# Mutating a nanobody against a PqqD family peptide chaperone

The target was an HPr-rel-A system PqqD family peptide chaperone from Eubacteriales, possibly a single domain of the full protein. The binder was a 119-residue nanobody (VHH).

Target sequence: MIYQKNKKMEYIQNDETSLAVFDPESGDTHFFDEVGIDILGALEEPCDLDMLLQKLCAIYEVSPDEILEDVEEFLQDTVAKRIVEVL

Starting nanobody: QVQLAETGGGLVQPGGARTLSCAASESIDRFIIMGWYRQAPGKPRELVAEIFSSGRANYGDSLKGRFTISRDNAANTVNLQMNNLAPEDTALYYCNAELYERRRFVNYWGQGTQVTVSS

Predicted structure:
Amino acid sequence: MIYQKNKKMEYIQNDETSLAVFDPESGDTHFFDEVGIDILGALEEPCDLDMLLQKLCAIYEVSPDEILEDVEEFLQDTVAKRIVEVL
Amino acid sequence: QVQLAETGGGLVQPGGARTLSCAASESIDRFIIMGWYRQAPGKPRELVAEIFSSGRANYGDSLKGRFTISRDNAANTVNLQMNNLAPEDTALYYCNAELYERRRFVNYWGQGTQVTVSS
């Protein structure tokens, strides 16, 4: 599966620790912390799970196994909310 | 500001080999990914090869194992060894590097180096 941040959403970042994502079609707003900002930032371009894990592991200096379940859960949630698209 | 400089392009006969080099203005250890892309006239830019900071490499689907990417920390370069070149490999080859800085992923591109395989 290839993931990408949905470019049709409106991204409102007030500082490095807080991001709001507004869906203009549904009117919903979603909030993200630092980790969510990093994951969505890594998905600016199309990215599979392995590539995403490699980028995040480089930032956090951890192994893929340490973050795999959390990243999968994030992707499942954000795909369901249309914030992340499956290409 | 990161600067990337490609060298090693030029005219090559079919079946020939060539090594491209990408020198960076900063230590290549700072980049999450470095890689090579190419663009032929009238075609979209496509991935040739990329190498992660972990040392893992990925290659474009159409290369059939003819190309090898590697890091040279001593020279501070990322190199692309291209073998058995064919006219379809004629393109402008770009170095790319991705840096994580101030919570953003930022991509830098070189100006490109032309590889032309005679037909």

The site was mostly helical, combining the target's charged Glu34, Asp38 and Lys55 and polar Gln54 with nonpolar Ile37, Gly41, Ala42, Met51, Ala58 and Ile59. Glu16 lay on a loop.

Numbering is sequential along each chain and follows no antibody scheme. All structures and outcomes here were computed, and none was measured. Each variant was built on and compared with the reference, meaning the best design up to that point.

## 1. R103Y + F105K

R103Y + F105K, both in CDR3, was expected to hurt badly. Binder Arg103 had formed a salt bridge with target Asp38 and a hydrogen bond to the Glu16 backbone, while binder Phe105 covered target Gly41, Ala42, Lys55 and Ile59. The variant could not be placed reliably. Losing the salt bridge and putting a charge on a largely nonpolar patch were both plausible causes.

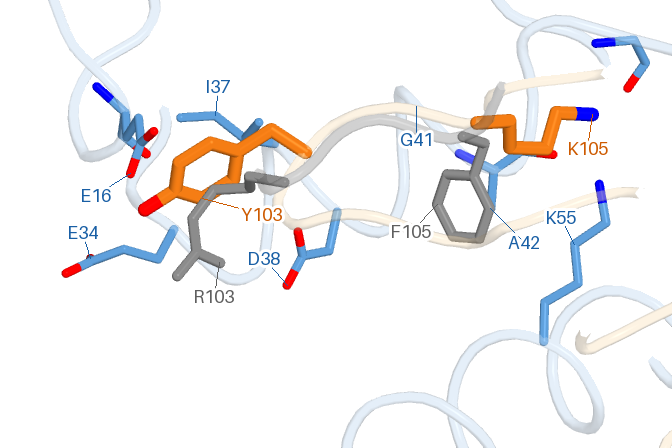
R103Y + F105K laid onto the earlier pose near target Glu16, Asp38, Gly41 and Lys55, with old side chains gray, new ones orange and target residues blue. These views use one predicted model apiece and draw its polar contacts as dashes; the discussion ignores those that don't recur across predictions.

## 2. F52L + F105L

The pair F52L + F105L was expected to hurt. In CDR2, Phe52 had rested against target Met51 and Gln54. Leucine kept both positions hydrophobic but offered less surface than a ring, and the binding mode became uncertain. This variant alone could not show which ring mattered.

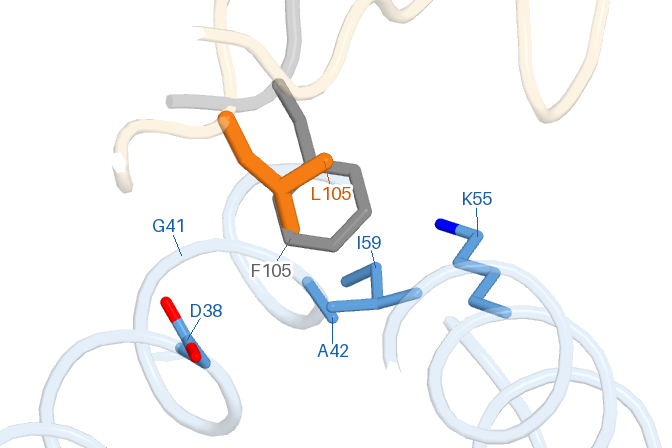
F105L beside target Gly41, Ala42, Lys55 and Ile59.

## 3. F52L

By itself, F52L was expected to make little difference. Leu52 still touched target Met51 and Gln54, and binder Glu50 also came against Met51. The ring at 52 therefore seemed dispensable, which pointed to F105L as the likely problem in variant 2. The starting design remained the reference.

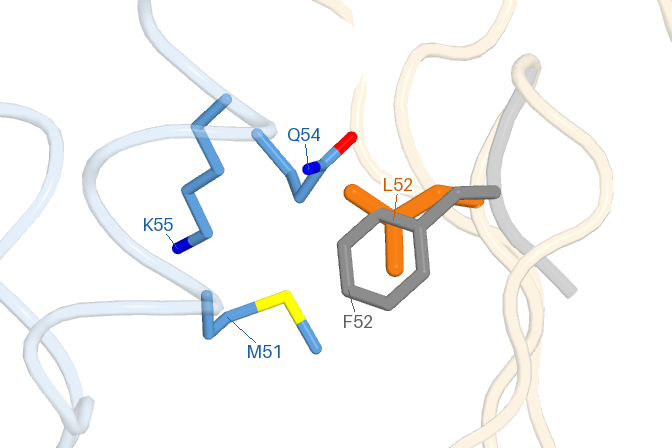
F52L next to target Met51, Gln54 and Lys55.

## 4. F52L + R103S

Combining F52L with R103S was expected to hurt, and no dependable pose emerged. Since F52L alone was neutral, suspicion fell on R103S. Serine was probably too short to bridge target Glu16, Glu34, Ile37 and Asp38 as arginine had, and it carried no charge to complement the acids.

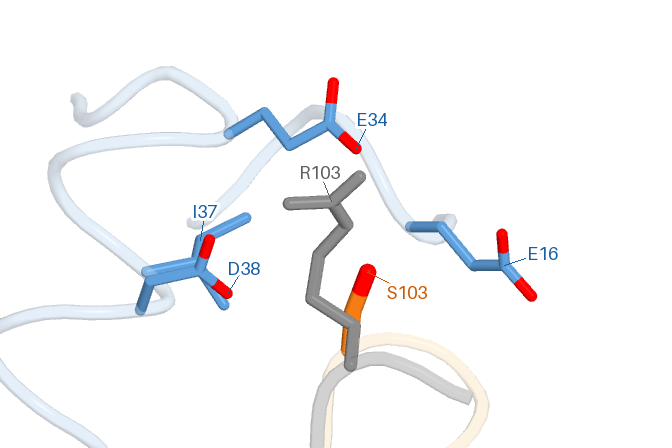
R103S with target Glu16, Glu34, Ile37 and Asp38.

## 5. E98R

The CDR3 mutation E98R was expected to hurt severely. Binder Glu98 had made a salt bridge with target Lys55, and the variant had no trustworthy placement. The charge reversal presumably turned an attraction into a repulsion, with extra bulk besides.

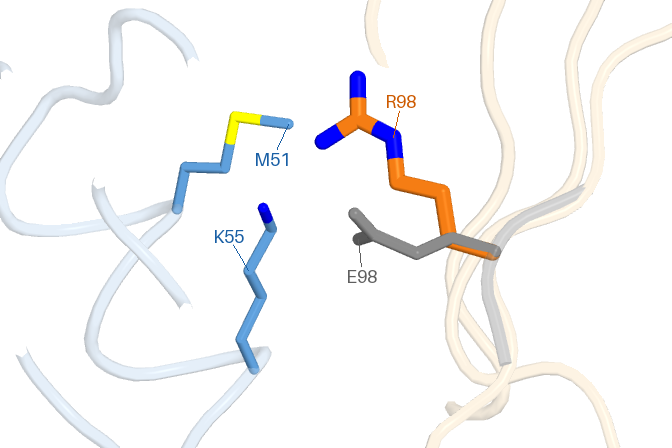
E98R laid onto the earlier pose, near target Met51 and Lys55.

## 6. F52Y + S53K

With F52Y + S53K in CDR2, the expected effect was about neutral. Tyr52 kept the contacts with target Met51 and Gln54, and Lys53 leaned on target Ala58, which serine had only grazed. The extra contact brought no evident gain, and neither mutation was kept.

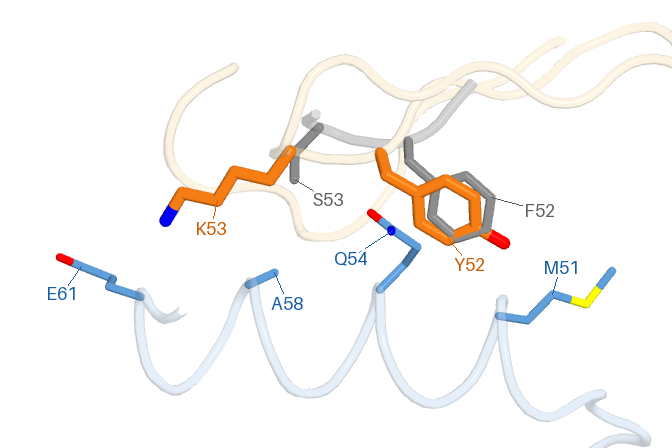
F52Y + S53K beside target Met51, Gln54, Ala58 and Glu61.

## 7. F52L + R56Q

F52L + R56Q was expected to help, and it became the reference. In CDR2, Arg56 gave up its salt bridge with target Asp50. Gln56 and Leu52 both lay against target Gln54, and binder Asn58 gained a hydrogen bond to it.

Because F52L alone was neutral, the gain probably came from R56Q or from the pairing. Neutral amides gathered around Gln54 may have suited this edge better than a salt bridge, which often contributes little when exposed to water.

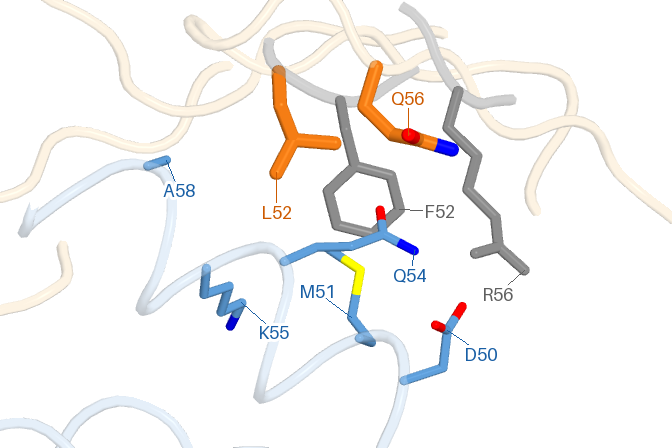
F52L + R56Q near target Asp50, Met51 and Gln54.

## 8. E98R + R103L

A large penalty came with E98R + R103L, which was expected to hurt and yielded no reliable pose. The pair removed the binder's salt bridges to target Lys55 and Asp38. E98R had already been very damaging alone, so little could be learned about Leu103.

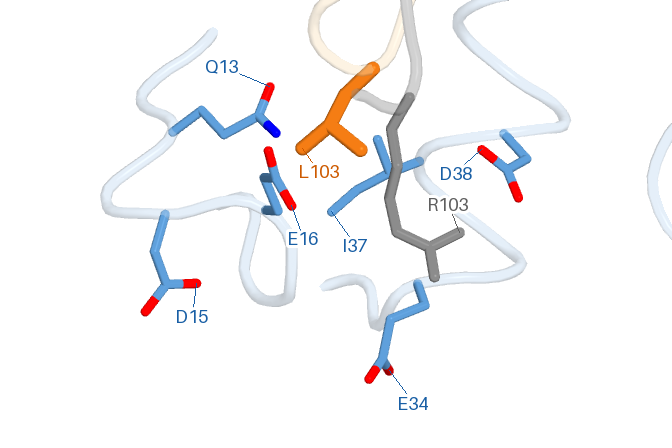
R103L laid onto the earlier pose, near target Glu16, Glu34, Ile37 and Asp38.

## 9. L52E + F105Q

L52E + F105Q was expected to hurt greatly. Leu52 had touched target Gln54, and Phe105 had covered target Gly41, Ala42 and Ile59. With both hydrophobic side chains made polar, the complex could not be modelled with confidence. Glycine and alanine leave room for a broad ring, which glutamine would replace poorly, though Glu52 may have shared the blame.

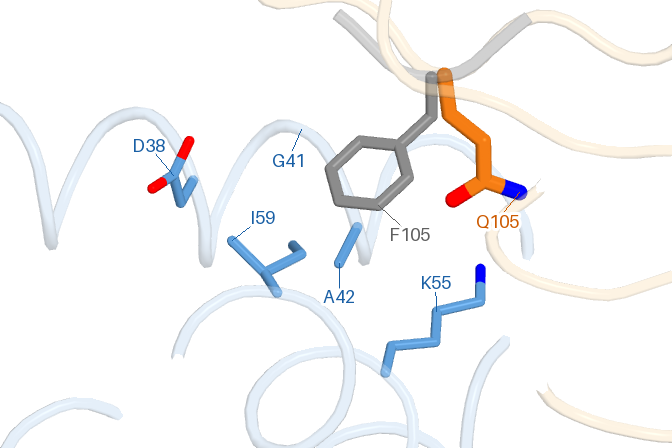
F105Q laid onto the earlier pose, by target Gly41, Ala42, Lys55 and Ile59.

## 10. R102D

On its own, R102D in CDR3 was expected to hurt. Binder Arg102 had lain against target Glu16, whereas Asp102 made no lasting contact. A short, negative side chain was probably a poor neighbor for that acidic loop residue.

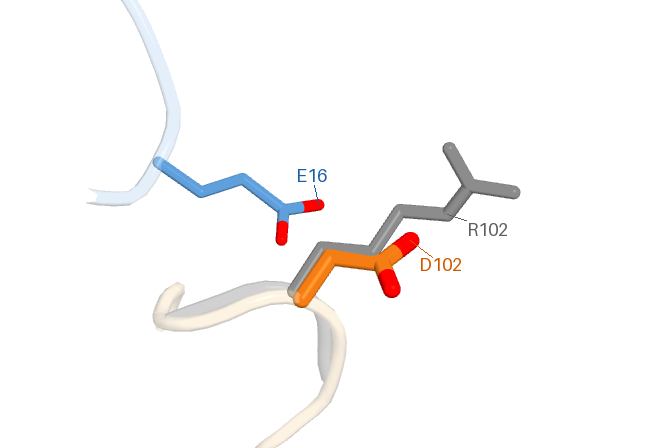
R102D and target Glu16.

## 11. R103H

The single mutation R103H was expected to help and became the new reference. His103 stayed against target Glu16 and Glu34 and hydrogen bonded to Asp38 in place of the salt bridge. The Ile37 contact and the bond to the Glu16 backbone were lost, while binder Leu52 regained target Met51.

A full positive charge thus seemed unnecessary here. Histidine may have offered a compact, less flexible way to reach Asp38, with more surface than serine.

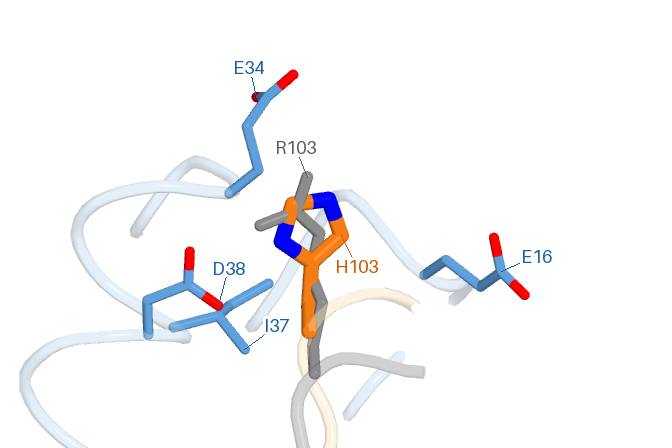
R103H among target Glu16, Glu34, Ile37 and Asp38.

## 12. Q56R + R102D

Together, Q56R + R102D were expected to hurt a great deal. Arg56 recovered its salt bridge with target Asp50 and touched Gln54. Asp102, however, sat near the like charge of target Glu16, with which Arg102 had formed a salt bridge in this reference. Binder Ile33 in CDR1 also lost target Lys55. Earlier variants had cast doubt on both residues, so both may have contributed.

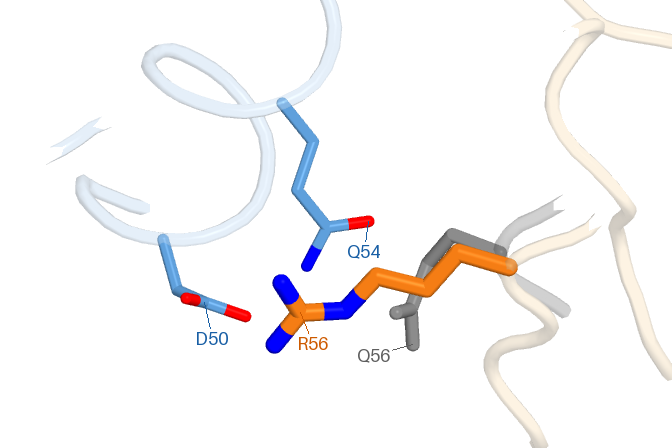
Q56R beside target Asp50 and Gln54.

## 13. Y100L

Y100L, in CDR3, was expected to hurt heavily. Tyr100 had hydrogen bonded to target Asp38 while lying against both Asp38 and Ile59, and leucine kept only the Ile59 contact. Binder Asn58 also lost its bond to target Gln54, although binder Ile32 picked up target Lys55. Tyrosine probably suited this boundary because its ring met nonpolar surface while its hydroxyl reached the acid.

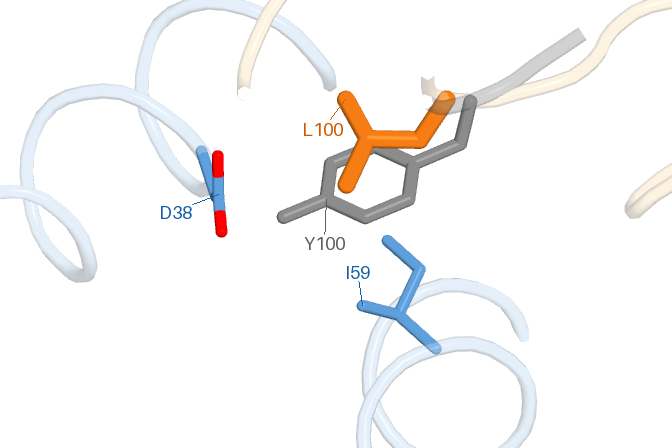
Y100L with target Asp38 and Ile59.

## 14. N58R + R102D

For N58R + R102D, the expectation was that it would hurt. In CDR2, Arg58 traded the hydrogen bond to target Gln54 for a salt bridge with Asp48 and contact with Met51. Asp102 lost touch with target Glu16. R102D had already hurt alone, so the effect of N58R was unclear, but its new salt bridge did not rescue the pair.

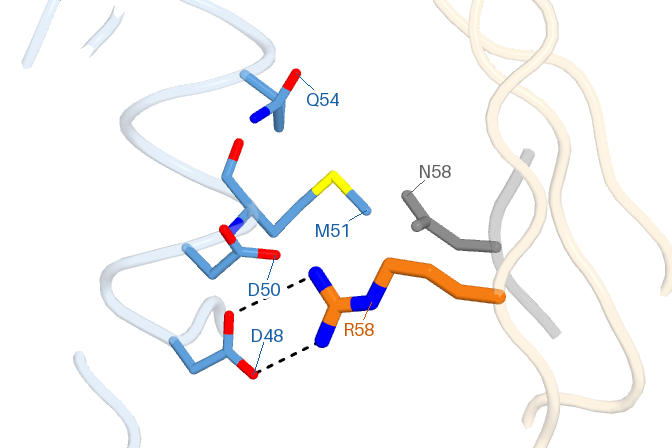
N58R near target Asp48, Met51 and Gln54.

## 15. E98D + R102H

E98D + R102H was expected to hurt sharply. Asp98 kept its charge but, being one carbon shorter, apparently could not reach target Lys55. His102 touched target Glu16 without the salt bridge. Binder Leu52 and Gln56 also came away from target Met51 and Gln54, respectively. Either mutation could have driven the decline.

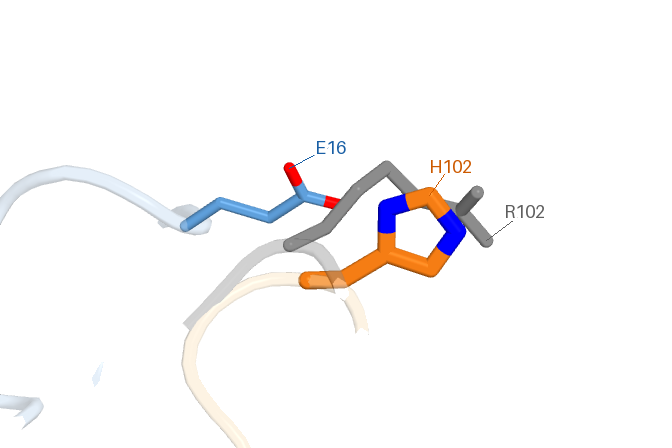
R102H next to target Glu16.

## 16. L52R + Y100I

The combination L52R + Y100I was expected to hurt badly and left the pose unresolved. Arginine replaced a hydrophobic contact with target Met51 and Gln54 by a charge near Lys55. Isoleucine, like the leucine tried earlier, could not hydrogen bond to target Asp38. That loss might have been enough, but the mutations were not separated.

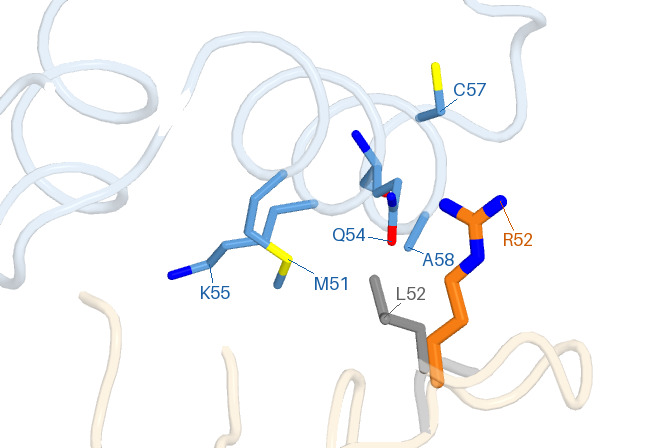
L52R laid onto the earlier pose, near target Met51, Gln54 and Lys55.

## 17. A57I + R104K

A57I + R104K, in CDR2 and CDR3 respectively, was expected to help and became the reference. Neither position touched the target consistently before or after, and binder Glu50 and Leu52 lost contact with target Met51. The contacts did not explain the gain, and neither mutation could be credited alone.

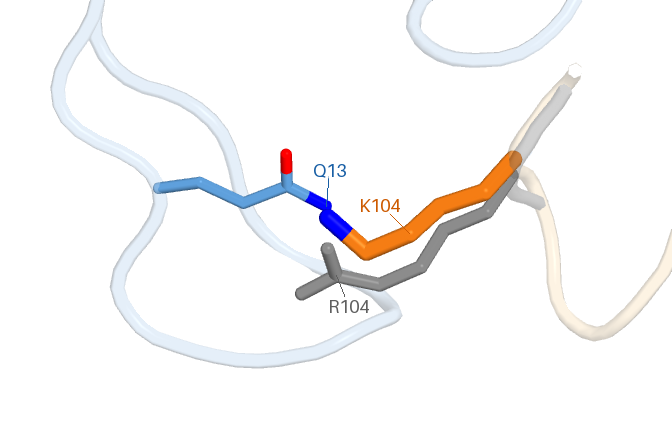
R104K with target Gln13.

## What the target wanted from a binder

The best design was variant 17, carrying F52L + R56Q + A57I + R103H + R104K. It was predicted to be far better than the start, with a confidently modelled interface.

Final nanobody: QVQLAETGGGLVQPGGARTLSCAASESIDRFIIMGWYRQAPGKPRELVAEILSSGQINYGDSLKGRFTISRDNAANTVNLQMNNLAPEDTALYYCNAELYERHKFVNYWGQGTQVTVSS

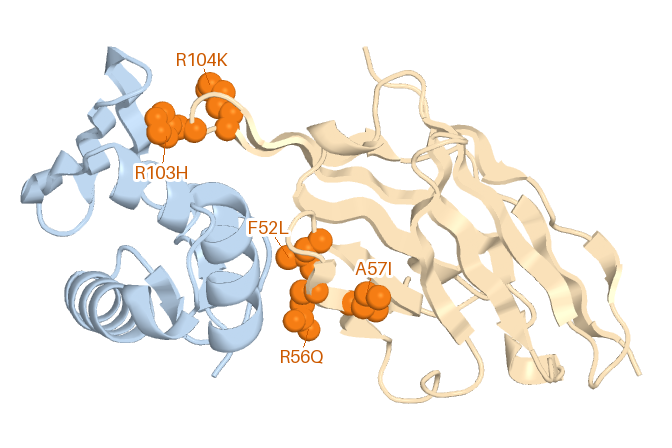
The final complex, with the target pale blue, the binder pale orange and side chains that differ from the start as orange spheres.

The predictions favored a CDR3 matched closely to the site. Binder Glu98 had the charge and reach for target Lys55, and Tyr100 joined target Asp38 and Ile59. Arg102 paired with target Glu16. At 103, a side chain able to touch Glu16 and Glu34 while bonding to Asp38 was favored, with histidine ahead of arginine. Phe105 covered the patch around target Gly41, Ala42 and Ile59, and every variant replacing it fared worse, though always with a second mutation present.

In CDR2, the predictions accepted leucine, phenylalanine or tyrosine at 52 and favored neutral Gln56 and Asn58 around target Gln54. They argued against a positive charge at 98, an acid at 102, an aliphatic residue at 100 and probably a tiny one at 103. Charged residues at 52 and extra salt bridges to target Asp48 or Asp50 showed no benefit in the combinations tried.